Designing a minibinder for a Ferroplasma ribosomal biogenesis protein

How can a small protein cover exposed hydrophobic side chains while accommodating the charged groups around them? That was the problem posed by this site on a ribosomal biogenesis protein from Ferroplasma sp., where aromatic and aliphatic residues lay among lysines, arginines and glutamate. Burying nonpolar surface is generally favorable, whereas burying a charge without a partner is costly. No experimental measurements were involved; all structures and binding effects were computational predictions.

The target sequence: MYSVRKEIDSIINIYLEKLVSIYTLLDIKYSNDPCLYFSRLKNAGLNEVDGRAAEMGSSLCAFRAYLDTYLRNEIEDYMPSTVHLIGPGLSLDFLLKAGSLKNLVKYPSGTLQILGAEKAFFNHMRKGTPPPKHGIIFNYPGLSALPPNKRGKVARTIANKMAITLKMDYFKTGGNIDSMISEIKNRMSDQV

The starting binder, a three-helix design of 63 residues: SDLFSDEEVEEMFEEYGGQEELLYYAEIMLEALPVRGSKNEEFKRMLRILIAKVKEFIAKDAQ

A model of the two together, with the target as the first chain:
Amino acid sequence: MYSVRKEIDSIINIYLEKLVSIYTLLDIKYSNDPCLYFSRLKNAGLNEVDGRAAEMGSSLCAFRAYLDTYLRNEIEDYMPSTVHLIGPGLSLDFLLKAGSLKNLVKYPSGTLQILGAEKAFFNHMRKGTPPPKHGIIFNYPGLSALPPNKRGKVARTIANKMAITLKMDYFKTGGNIDSMISEIKNRMSDQV
Amino acid sequence: SDLFSDEEVEEMFEEYGGQEELLYYAEIMLEALPVRGSKNEEFKRMLRILIAKVKEFIAKDAQ
């Protein structure tokens, strides 16, 4: 289930690219949203094969949305301490990026802090592209709203706590997550 | 002289919250990269150069 969700974005994008190439003359605008494209192709399609192609794309999008809901409900049982710390959505993002809980629990806290930022940081170093996206940890509520000089320190604190909760989840030990949440909130409210 | 001008590095200090914070970020990024892959070798090379340059800035400020 998690491995399917990990790959489904790529599957949708590959399918989209093929359909866009086939239906160039329809000039369907979709704002880089594959699911909007499939909906508009359904309405613009000229024959049964066009309609079926659009429906398959829409079905992939619907299944992805179903998997997001299903996996968010499942991940609380799978990773209860980490879900308590950072929520089900962000926990799922980390799990999908790492591929498994076994892999994720092996990551040092520094790796957790920058996970997902590698390519953006590389591109920034090469040619001063727009300010680099921080890692997926940046989706933690309120983190992106902090001043730049505070974001790194708070992200480090979250990553350090995650390294602990991931071990709790992997070894099924549990612990006091509320105190960790209080520490994170204190660091976020701590003004320069 | 090569990959990073002093001005580019100083801009990064502001983006990442200072010399020590940028050093930490670059070091954990270098540690996180896989051992394999030609793209990773270019990235690692650039990170090592950046780390060395930031350390020079820190050393100058300590004088």
């Amino acid at each position: 289930m998690y491995s399917v969700r990990k790959e489904i974005d790529s599957i949708i994008n590959i399918y989209l690219e093929k359909l866009v190439s086939i239906y160039t003359l329809l000039d369907i605008k979709y704002s880089n949203d594959p699911c909007l494209y499939f909906s508009r192709l359904k309405n613009a399609g000229l024959n049964e094969v066009d309609g079926r192609a659009a429906e398959m794309g829409s079905s992939l999008c619907a299944f992805r949305a179903y998997l997001d809901t299903y996996l968010r409900n499942e991940i609380e049982d799978y990773m209860p301490s980490t879900v308590h710390l950072i929520g089900p959505g962000l926990s799922l993002d980390f799990l999908l990026k790492a591929g498994s809980l076994k892999n994720l629990v092996k990551y040092p806290s520094g790796t957790l802090q920058i996970l997902g930022a590698e390519k953006a940081f590389f591109n920034h170093m090469r040619k001063g592209t727009p300010p680099p996206k921080h890692g997926i940890i940046f989706n933690y509520p309120g983190l992106s709203a902090l001043p730049p000089n505070k974001r790194g320190k708070v992200a480090r604190t979250i990553a350090n706590k995650m390294a602990i909760t991931l071990k709790m989840d992997y070894f099924k030990t549990g612990g006091n997550i509320d105190s960790m949440i209080s520490e994170i909130k204190n660091r976020m409210s701590d003004q320069v | 002289s090569d990959l990073f001008s002093d001005e580019e590095v100083e801009e990064m200090f502001e983006e990442y919250g200072g010399q020590e914070e940028l050093l930490y970020y670059a070091e954990i990024m270098l540690e996180a990269l896989p051992v394999r892959g030609s793209k990773n070798e270019e990235f690692k090379r650039m990170l090592r150069i950046l780390i060395a340059k930031v350390k020079e800035f820190i050393a100058k400020d300590a004088q």

The target presented I114, F121, F122 and M125 on a helical surface, with K153, R156 and R126 toward the edges. A script chose the edits, and each variant was made from, and compared with, the best design so far, called the parent sequence. Edited positions always belong to the binder.

1. F43->L/L47->K altered neighboring residues on binder helix 3. F43 had rested against target E118, F121, F122 and M125, and L47 against F121 and M125. Computed binding fell steeply, and the variant was dropped. No reliable bound arrangement emerged, so there were no new contacts to read. Placing a lysine charge against F121 and M125 was a plausible cost, but it could not be separated from the loss of the ring at 43.

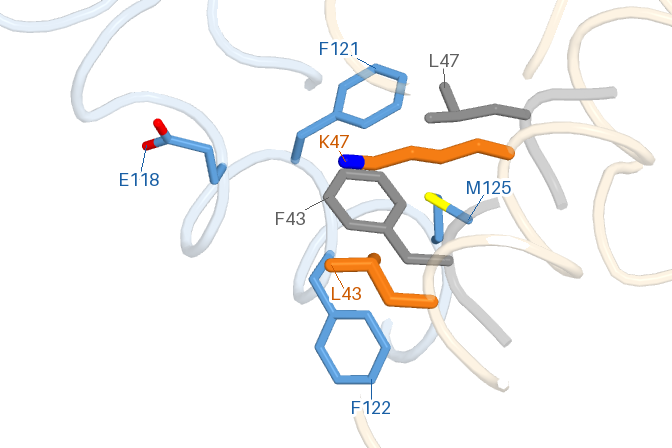
F43->L/L47->K near target E118, F121, F122 and M125, with old side chains in gray, new ones in orange and target residues in blue. These views use one predicted model apiece and draw its polar contacts as dashes; a bond that most other predictions lack is treated as absent in the text.

2. In A26->V/F43->K/K60->R, only F43 had been in steady contact with the target, through E118, F121, F122 and M125. The combination was predicted to be harmless but brought no gain, so the parent sequence stayed. K43 lay against target F122, V26 grazed F121, and R60 remained out of contact. Binder L47 picked up F122, while A32 lost target T111 and I114 and E42 lost F122. The ring at 43 thus seemed replaceable, perhaps because lysine's methylene groups can cover a hydrophobic surface while its charge reaches water.

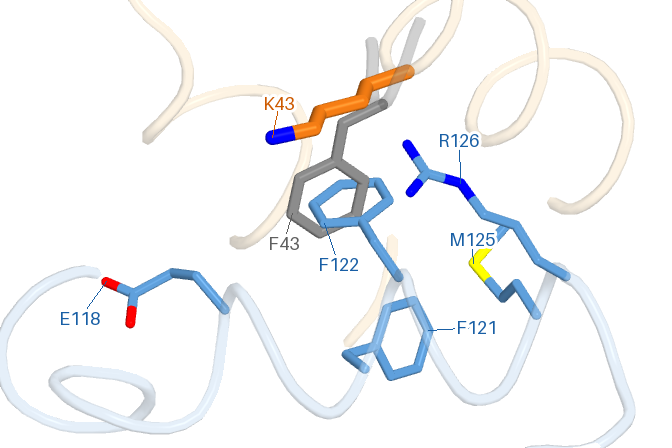
F43->K with target E118, F121, F122, M125 and R126.

3. Y24->D/F43->K paired the same lysine with an edit on helix 2, where Y24 had leaned on target R156. This variant ranked far worse and was discarded. Its placement on the target was uncertain. Because K43 had been tolerated in variant 2, suspicion fell on D24. An aspartate might seem a natural partner for arginine, but it is short and lacks the broad face that tyrosine can lay against a guanidinium group.

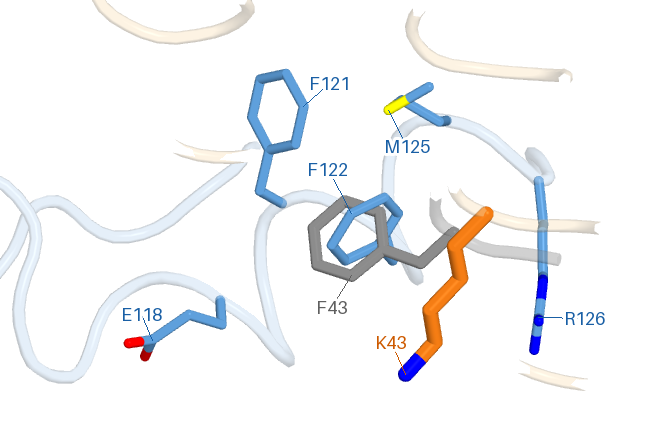
F43->K beside target E118, F121, F122, M125 and R126.

4. F43->Y/M46->A added a hydroxyl to the ring that met target E118, F121, F122 and M125, and shortened a methionine that touched F122, M125 and R126. The calculation disfavored the pair, which was not kept. The model did not settle on a dependable complex. A poorly accommodated hydroxyl, lost methionine surface, or both could have been responsible.

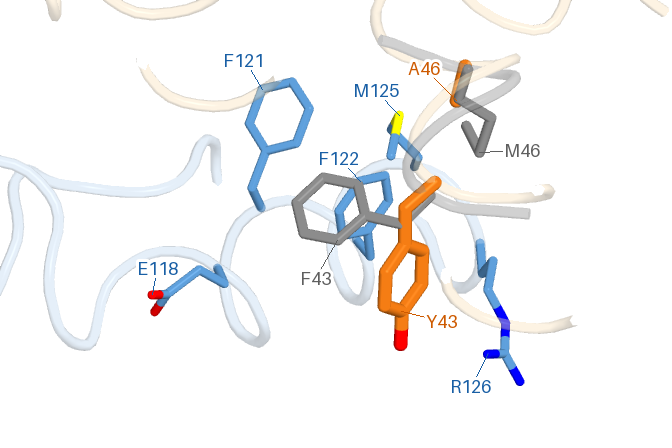
F43->Y/M46->A and target E118, F121, F122, M125 and R126.

5. Y16->Q/I28->A reached two separate parts of the site. Y16, on helix 1, had contacted target F121 and P132, and I28, on helix 2, had covered G110, Q113 and I114. The predicted effect was severely harmful, leaving the parent sequence in place. No trustworthy binding geometry was found. Both edits removed nonpolar surface from the interface, a likely explanation, though their shares were unknown.

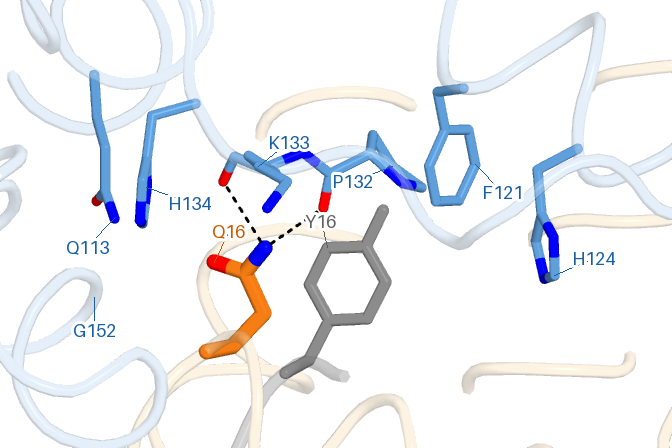
Y16->Q amid target residues including F121, H124, P132 and H134.

6. Next came M12->D/E15->A/M46->D. M12 had touched target F121, E15 had hydrogen-bonded to H124, and M46 had lain along F122, M125 and R126. Computed binding went sharply down and the edits were abandoned. The binder could not be positioned with confidence. Carboxylates are expensive to strip of water, so putting them beside hydrophobic residues while also removing a hydrogen bond probably compounded the damage.

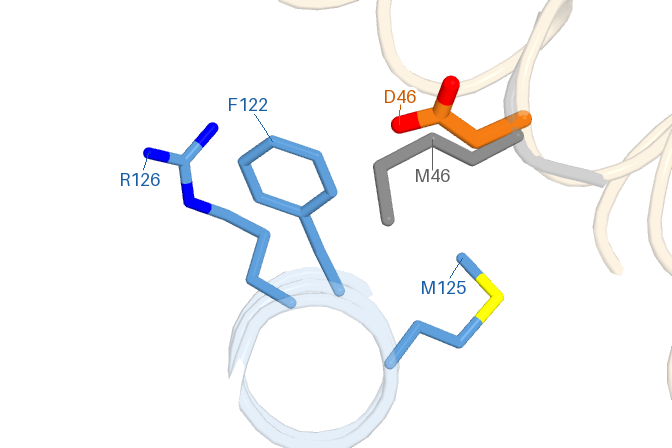
M46->D near target F122, M125 and R126, with the variant overlaid on the earlier design's pose.

7. A32->G/R36->L/F43->K edited the end of helix 2 along with helix 3. A32 had contacted target T111 and I114, R36 had no consistent partner, and F43 had met E118, F121, F122 and M125. The calculation strongly favored this variant, and it became the parent sequence. L36 now nestled against target Y107, T111 and L115, G32 only brushed T111, and K43 touched F122. Binder V35 gained Y107, and M29 and L33 gained F122, while E42 and M46 lost F122 and L47 lost M125. Leucine extending the interface onto a largely nonpolar patch was an attractive explanation, but no variant isolated it, so the credit belonged to the set.

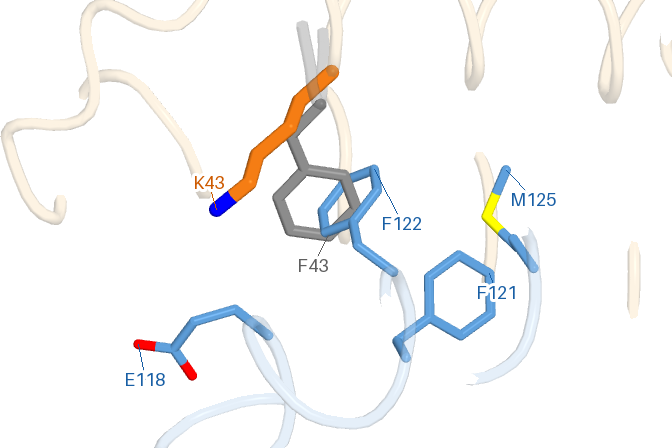
F43->K shown against target E118, F121, F122 and M125.

8. Y16->F removed the hydroxyl from a ring that, in the new parent sequence, rested on target F121. The ranking was essentially unchanged, and tyrosine was retained. F16 contacted F121 and P132, and binder Y25 gained H134. The hydroxyl appeared dispensable. Read alongside variant 5, this suggested that the ring was the useful part of the residue.

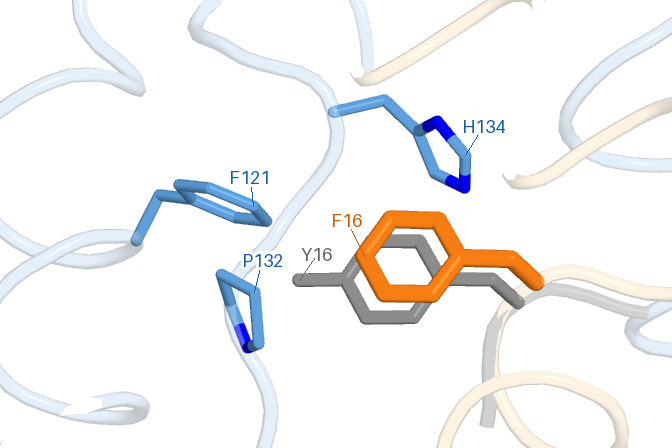
Y16->F with target F121, P132 and H134.

9. M46->I put a branched side chain in place of the flexible one touching target M125 and R126. Computed binding held about level, so the edit was not adopted. I46 made no lasting target contact, although binder M12 gained M125. The contacts of M46 seemed to contribute little in this parent sequence, a caution against blaming position 46 alone for variants 4 and 6.

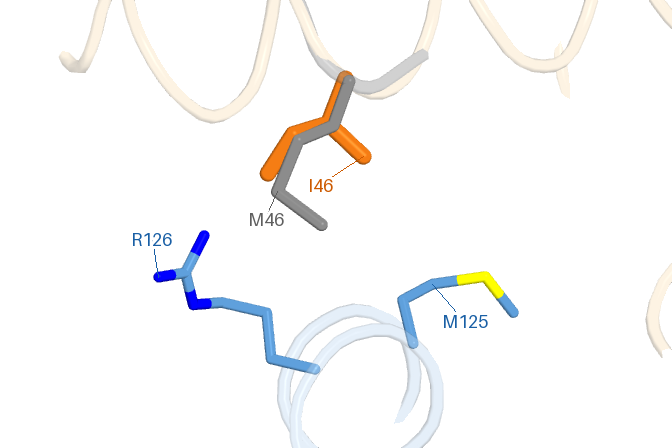
M46->I beside target M125 and R126.

10. Y16->A/E21->F/E42->Y touched all three helices. Y16 had contacted target F121, E21 had lain against K153 and formed a salt bridge with R156, and E42 had only skimmed R126. The result ranked much worse and was set aside. No convincing docked structure was obtained. Losing both the ring at 16 and the charge pair at 21 offered a likely reason, with the part played by Y42 unresolved.

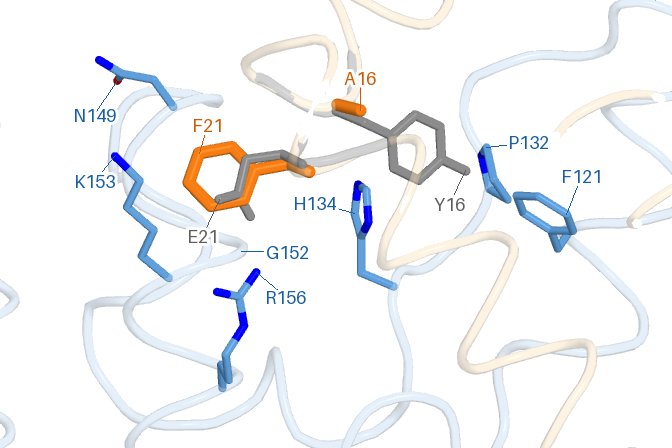
Y16->A/E21->F near target F121, P132, K153 and R156, with the variant superimposed on the earlier design's pose.

11. E8->F replaced a helix 1 glutamate that had no steady contact with the target. This edit was predicted to be helpful and entered the parent sequence. F8 settled against target H124 and M125. Elsewhere, binder E42 formed a salt bridge with R126 and L47 regained M125. As a lone edit, it could be credited with the gain, probably because the ring covered exposed surface at the rim of the hydrophobic patch without displacing an existing interaction.

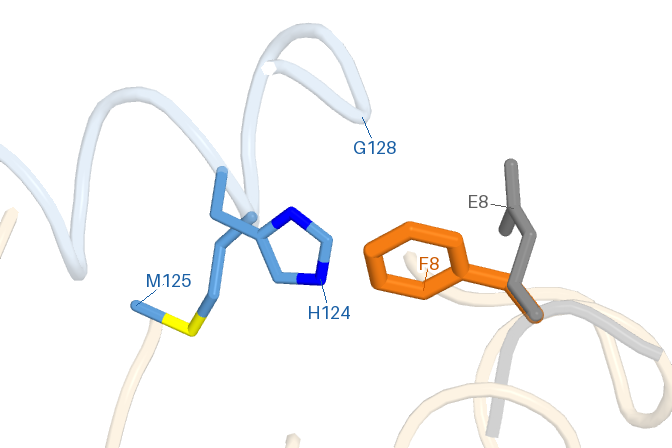
E8->F next to target H124, M125 and G128.

12. E14->K reversed the charge of a helix 1 residue that made only glancing contact with target P148. The calculation was indifferent, and E14 stayed. K14 touched P148 just as lightly. This position presumably faced mostly solvent, where either charge could remain hydrated.

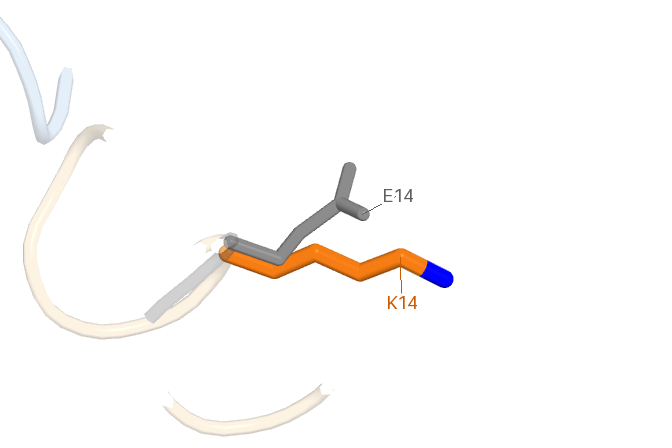
E14->K, with no target residue near enough to be drawn.

13. In E14->P/L33->E/L47->A, the old residues were E14, at the fringe near target P148, L33, against F122, and L47, against F121, F122 and M125. The variant was heavily disfavored by the calculation and went no further. Its bound position could not be established. Each edit carried a plausible cost: proline can disrupt a helix, glutamate brought charge toward F122, and alanine withdrew cover from the hydrophobic center. The tolerance for lysine at 14 did not imply tolerance for proline.

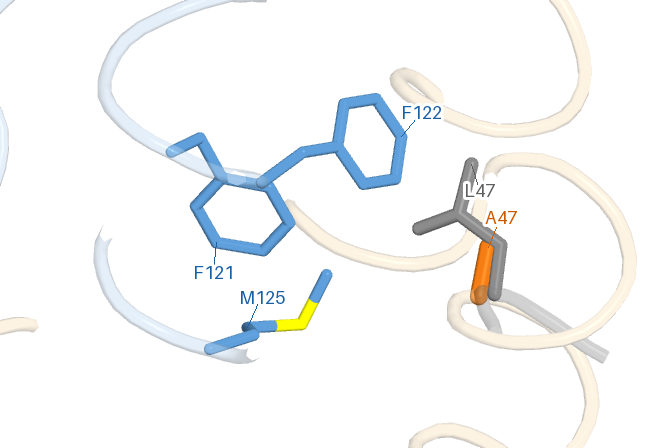
L47->A with target F121, F122 and M125.

14. E21->F tested one edit from variant 10 by itself, replacing the glutamate that contacted target K153 and paired with R156. Predicted binding dropped a long way, so glutamate was kept. In an altered pose, F21 met target F138, P148 and R151. Binder Y24 touched G152 and hydrogen-bonded to Q113, while Y25 hydrogen-bonded to the G135 backbone but lost I114. These new contacts evidently did not compensate, which suggested that the salt bridge helped hold helix 2 in a favorable position.

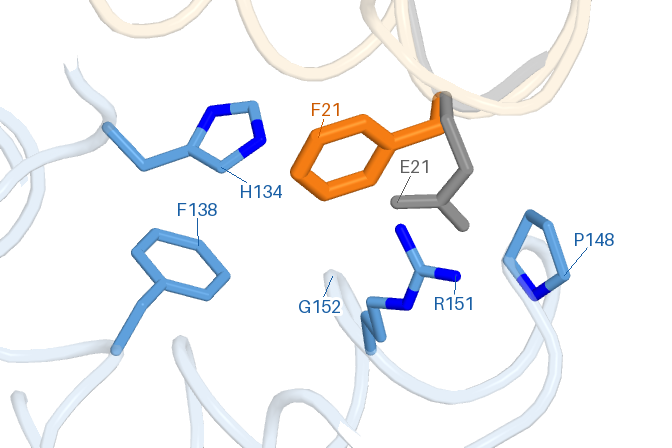
E21->F near target H134, F138, P148, R151 and G152, with the old binder overlaid on the new pose.

15. S38->D/N40->D placed acidic residues in the loop between helices 2 and 3, where neither original residue had steadily touched the target. Computed binding went up, and both edits joined the parent sequence. D38 still had no target partner, and D40 came only marginally into contact with R126. The contacts did not explain the gain. Longer-range attraction to a basic surface or a better-organized loop were possibilities.

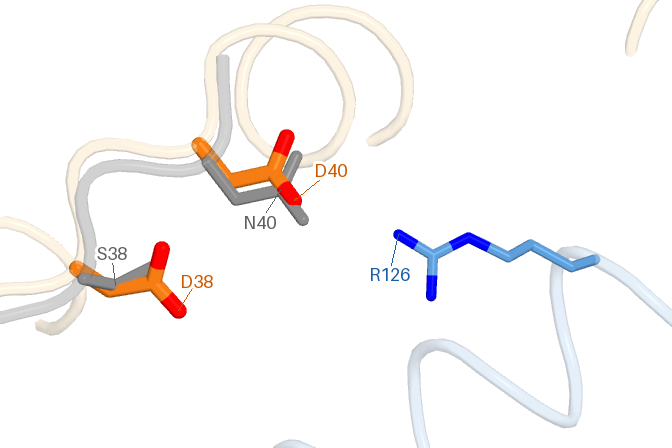
S38->D/N40->D in the vicinity of target R126.

16. D40->W exchanged the aspartate that had just grazed target R126 for a large aromatic residue. It ranked worse, and D40 remained. W40 found no stable contact with the target. The edit apparently gave up a useful charge or loop preference and buried no target surface in return, unlike the ring introduced at position 8.

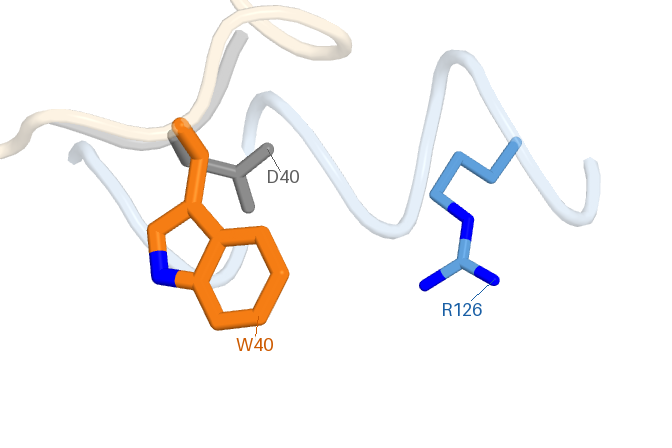
D40->W and target R126.

17. E21->W/Y24->F changed the helix 2 residues facing target R156, with E21 supplying the salt bridge and also touching K153, and Y24 lying against the arginine. The pair was predicted to be very harmful and was rejected. W21 contacted target G152 and K153, and F24 stayed against R156, but the salt bridge was gone. Binder L50 gained F121 and L36 lost E118. Together with variant 14, this pointed to the lost carboxylate, although a cost from F24 could not be excluded.

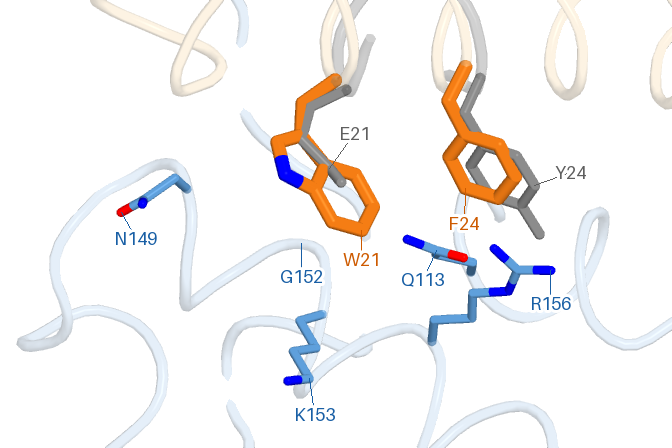
E21->W/Y24->F among target Q113, N149, G152, K153 and R156.

18. Y24->I/G32->Y/M46->W replaced residues that had respectively leaned on target R156, brushed T111, and contacted M125 and R126. The calculation ranked this variant far below the parent sequence, which was retained. I24 and W46 kept the same partners, and Y32 reached target P108, G110 and T111. Binder L33 gained E118, but E21 lost K153, I28 lost Q113 and V35 lost P108. A bulky residue at 32 may have pushed helix 2 out of its close fit, though the other edits could also have contributed.

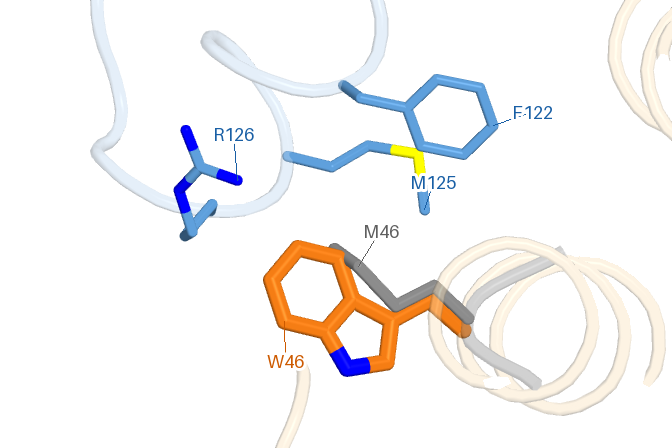
M46->W alongside target F122, M125 and R126.

The best design overall was variant 15, which carried E8->F/A32->G/R36->L/S38->D/N40->D/F43->K. It ranked far better than the starting binder, and its interface was predicted with confidence.

The final sequence: SDLFSDEFVEEMFEEYGGQEELLYYAEIMLEGLPVLGDKDEEKKRMLRILIAKVKEFIAKDAQ

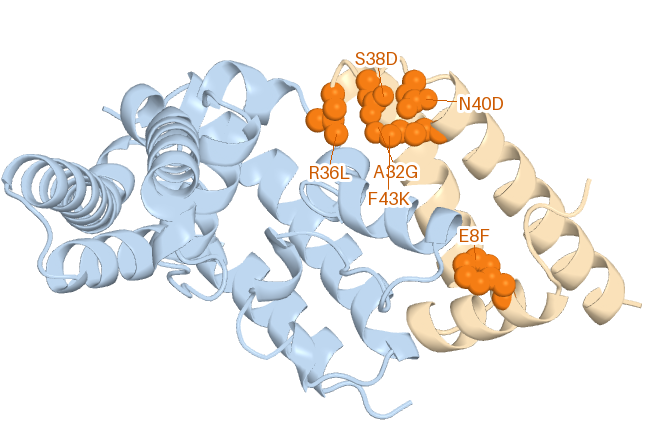
The whole final complex, with the target in pale blue, the binder in pale orange and side chains that differ from the start as orange spheres.

For this target, the predictions favored a broad hydrophobic contact with acidic residues at its basic edges. Binder M12, Y16, Y25, I28, M29, L33 and L47 covered the surface formed by target I114, F121, F122 and M125, and either tyrosine or phenylalanine served at 16. The favored extensions were an aromatic ring at 8, against target H124 and M125, and leucine at 36, against Y107, T111 and L115, the latter tested only together with G32 and K43. At the edges, the clearest preference was for glutamate at 21, paired with target R156 and flanked by Y24. Binder E15 and E42 supplied polar contacts to H124 and R126, and aspartates were favored at 38 and 40, with direct support only for 40. Lysine was accommodated at 14 and 43, and isoleucine at 46.

The predictions argued against aromatic replacements at 21 and tryptophan at 40. On the weaker evidence of combined edits, they also discouraged charges at 12, 33, 46 or 47, shrinking 16, 28 or 47, losing the ring at 24, bulk at 32 and proline within helix 1. Added hydrophobic surface was favored where it reached an uncovered patch of the target while leaving the existing fit and charge pairing intact.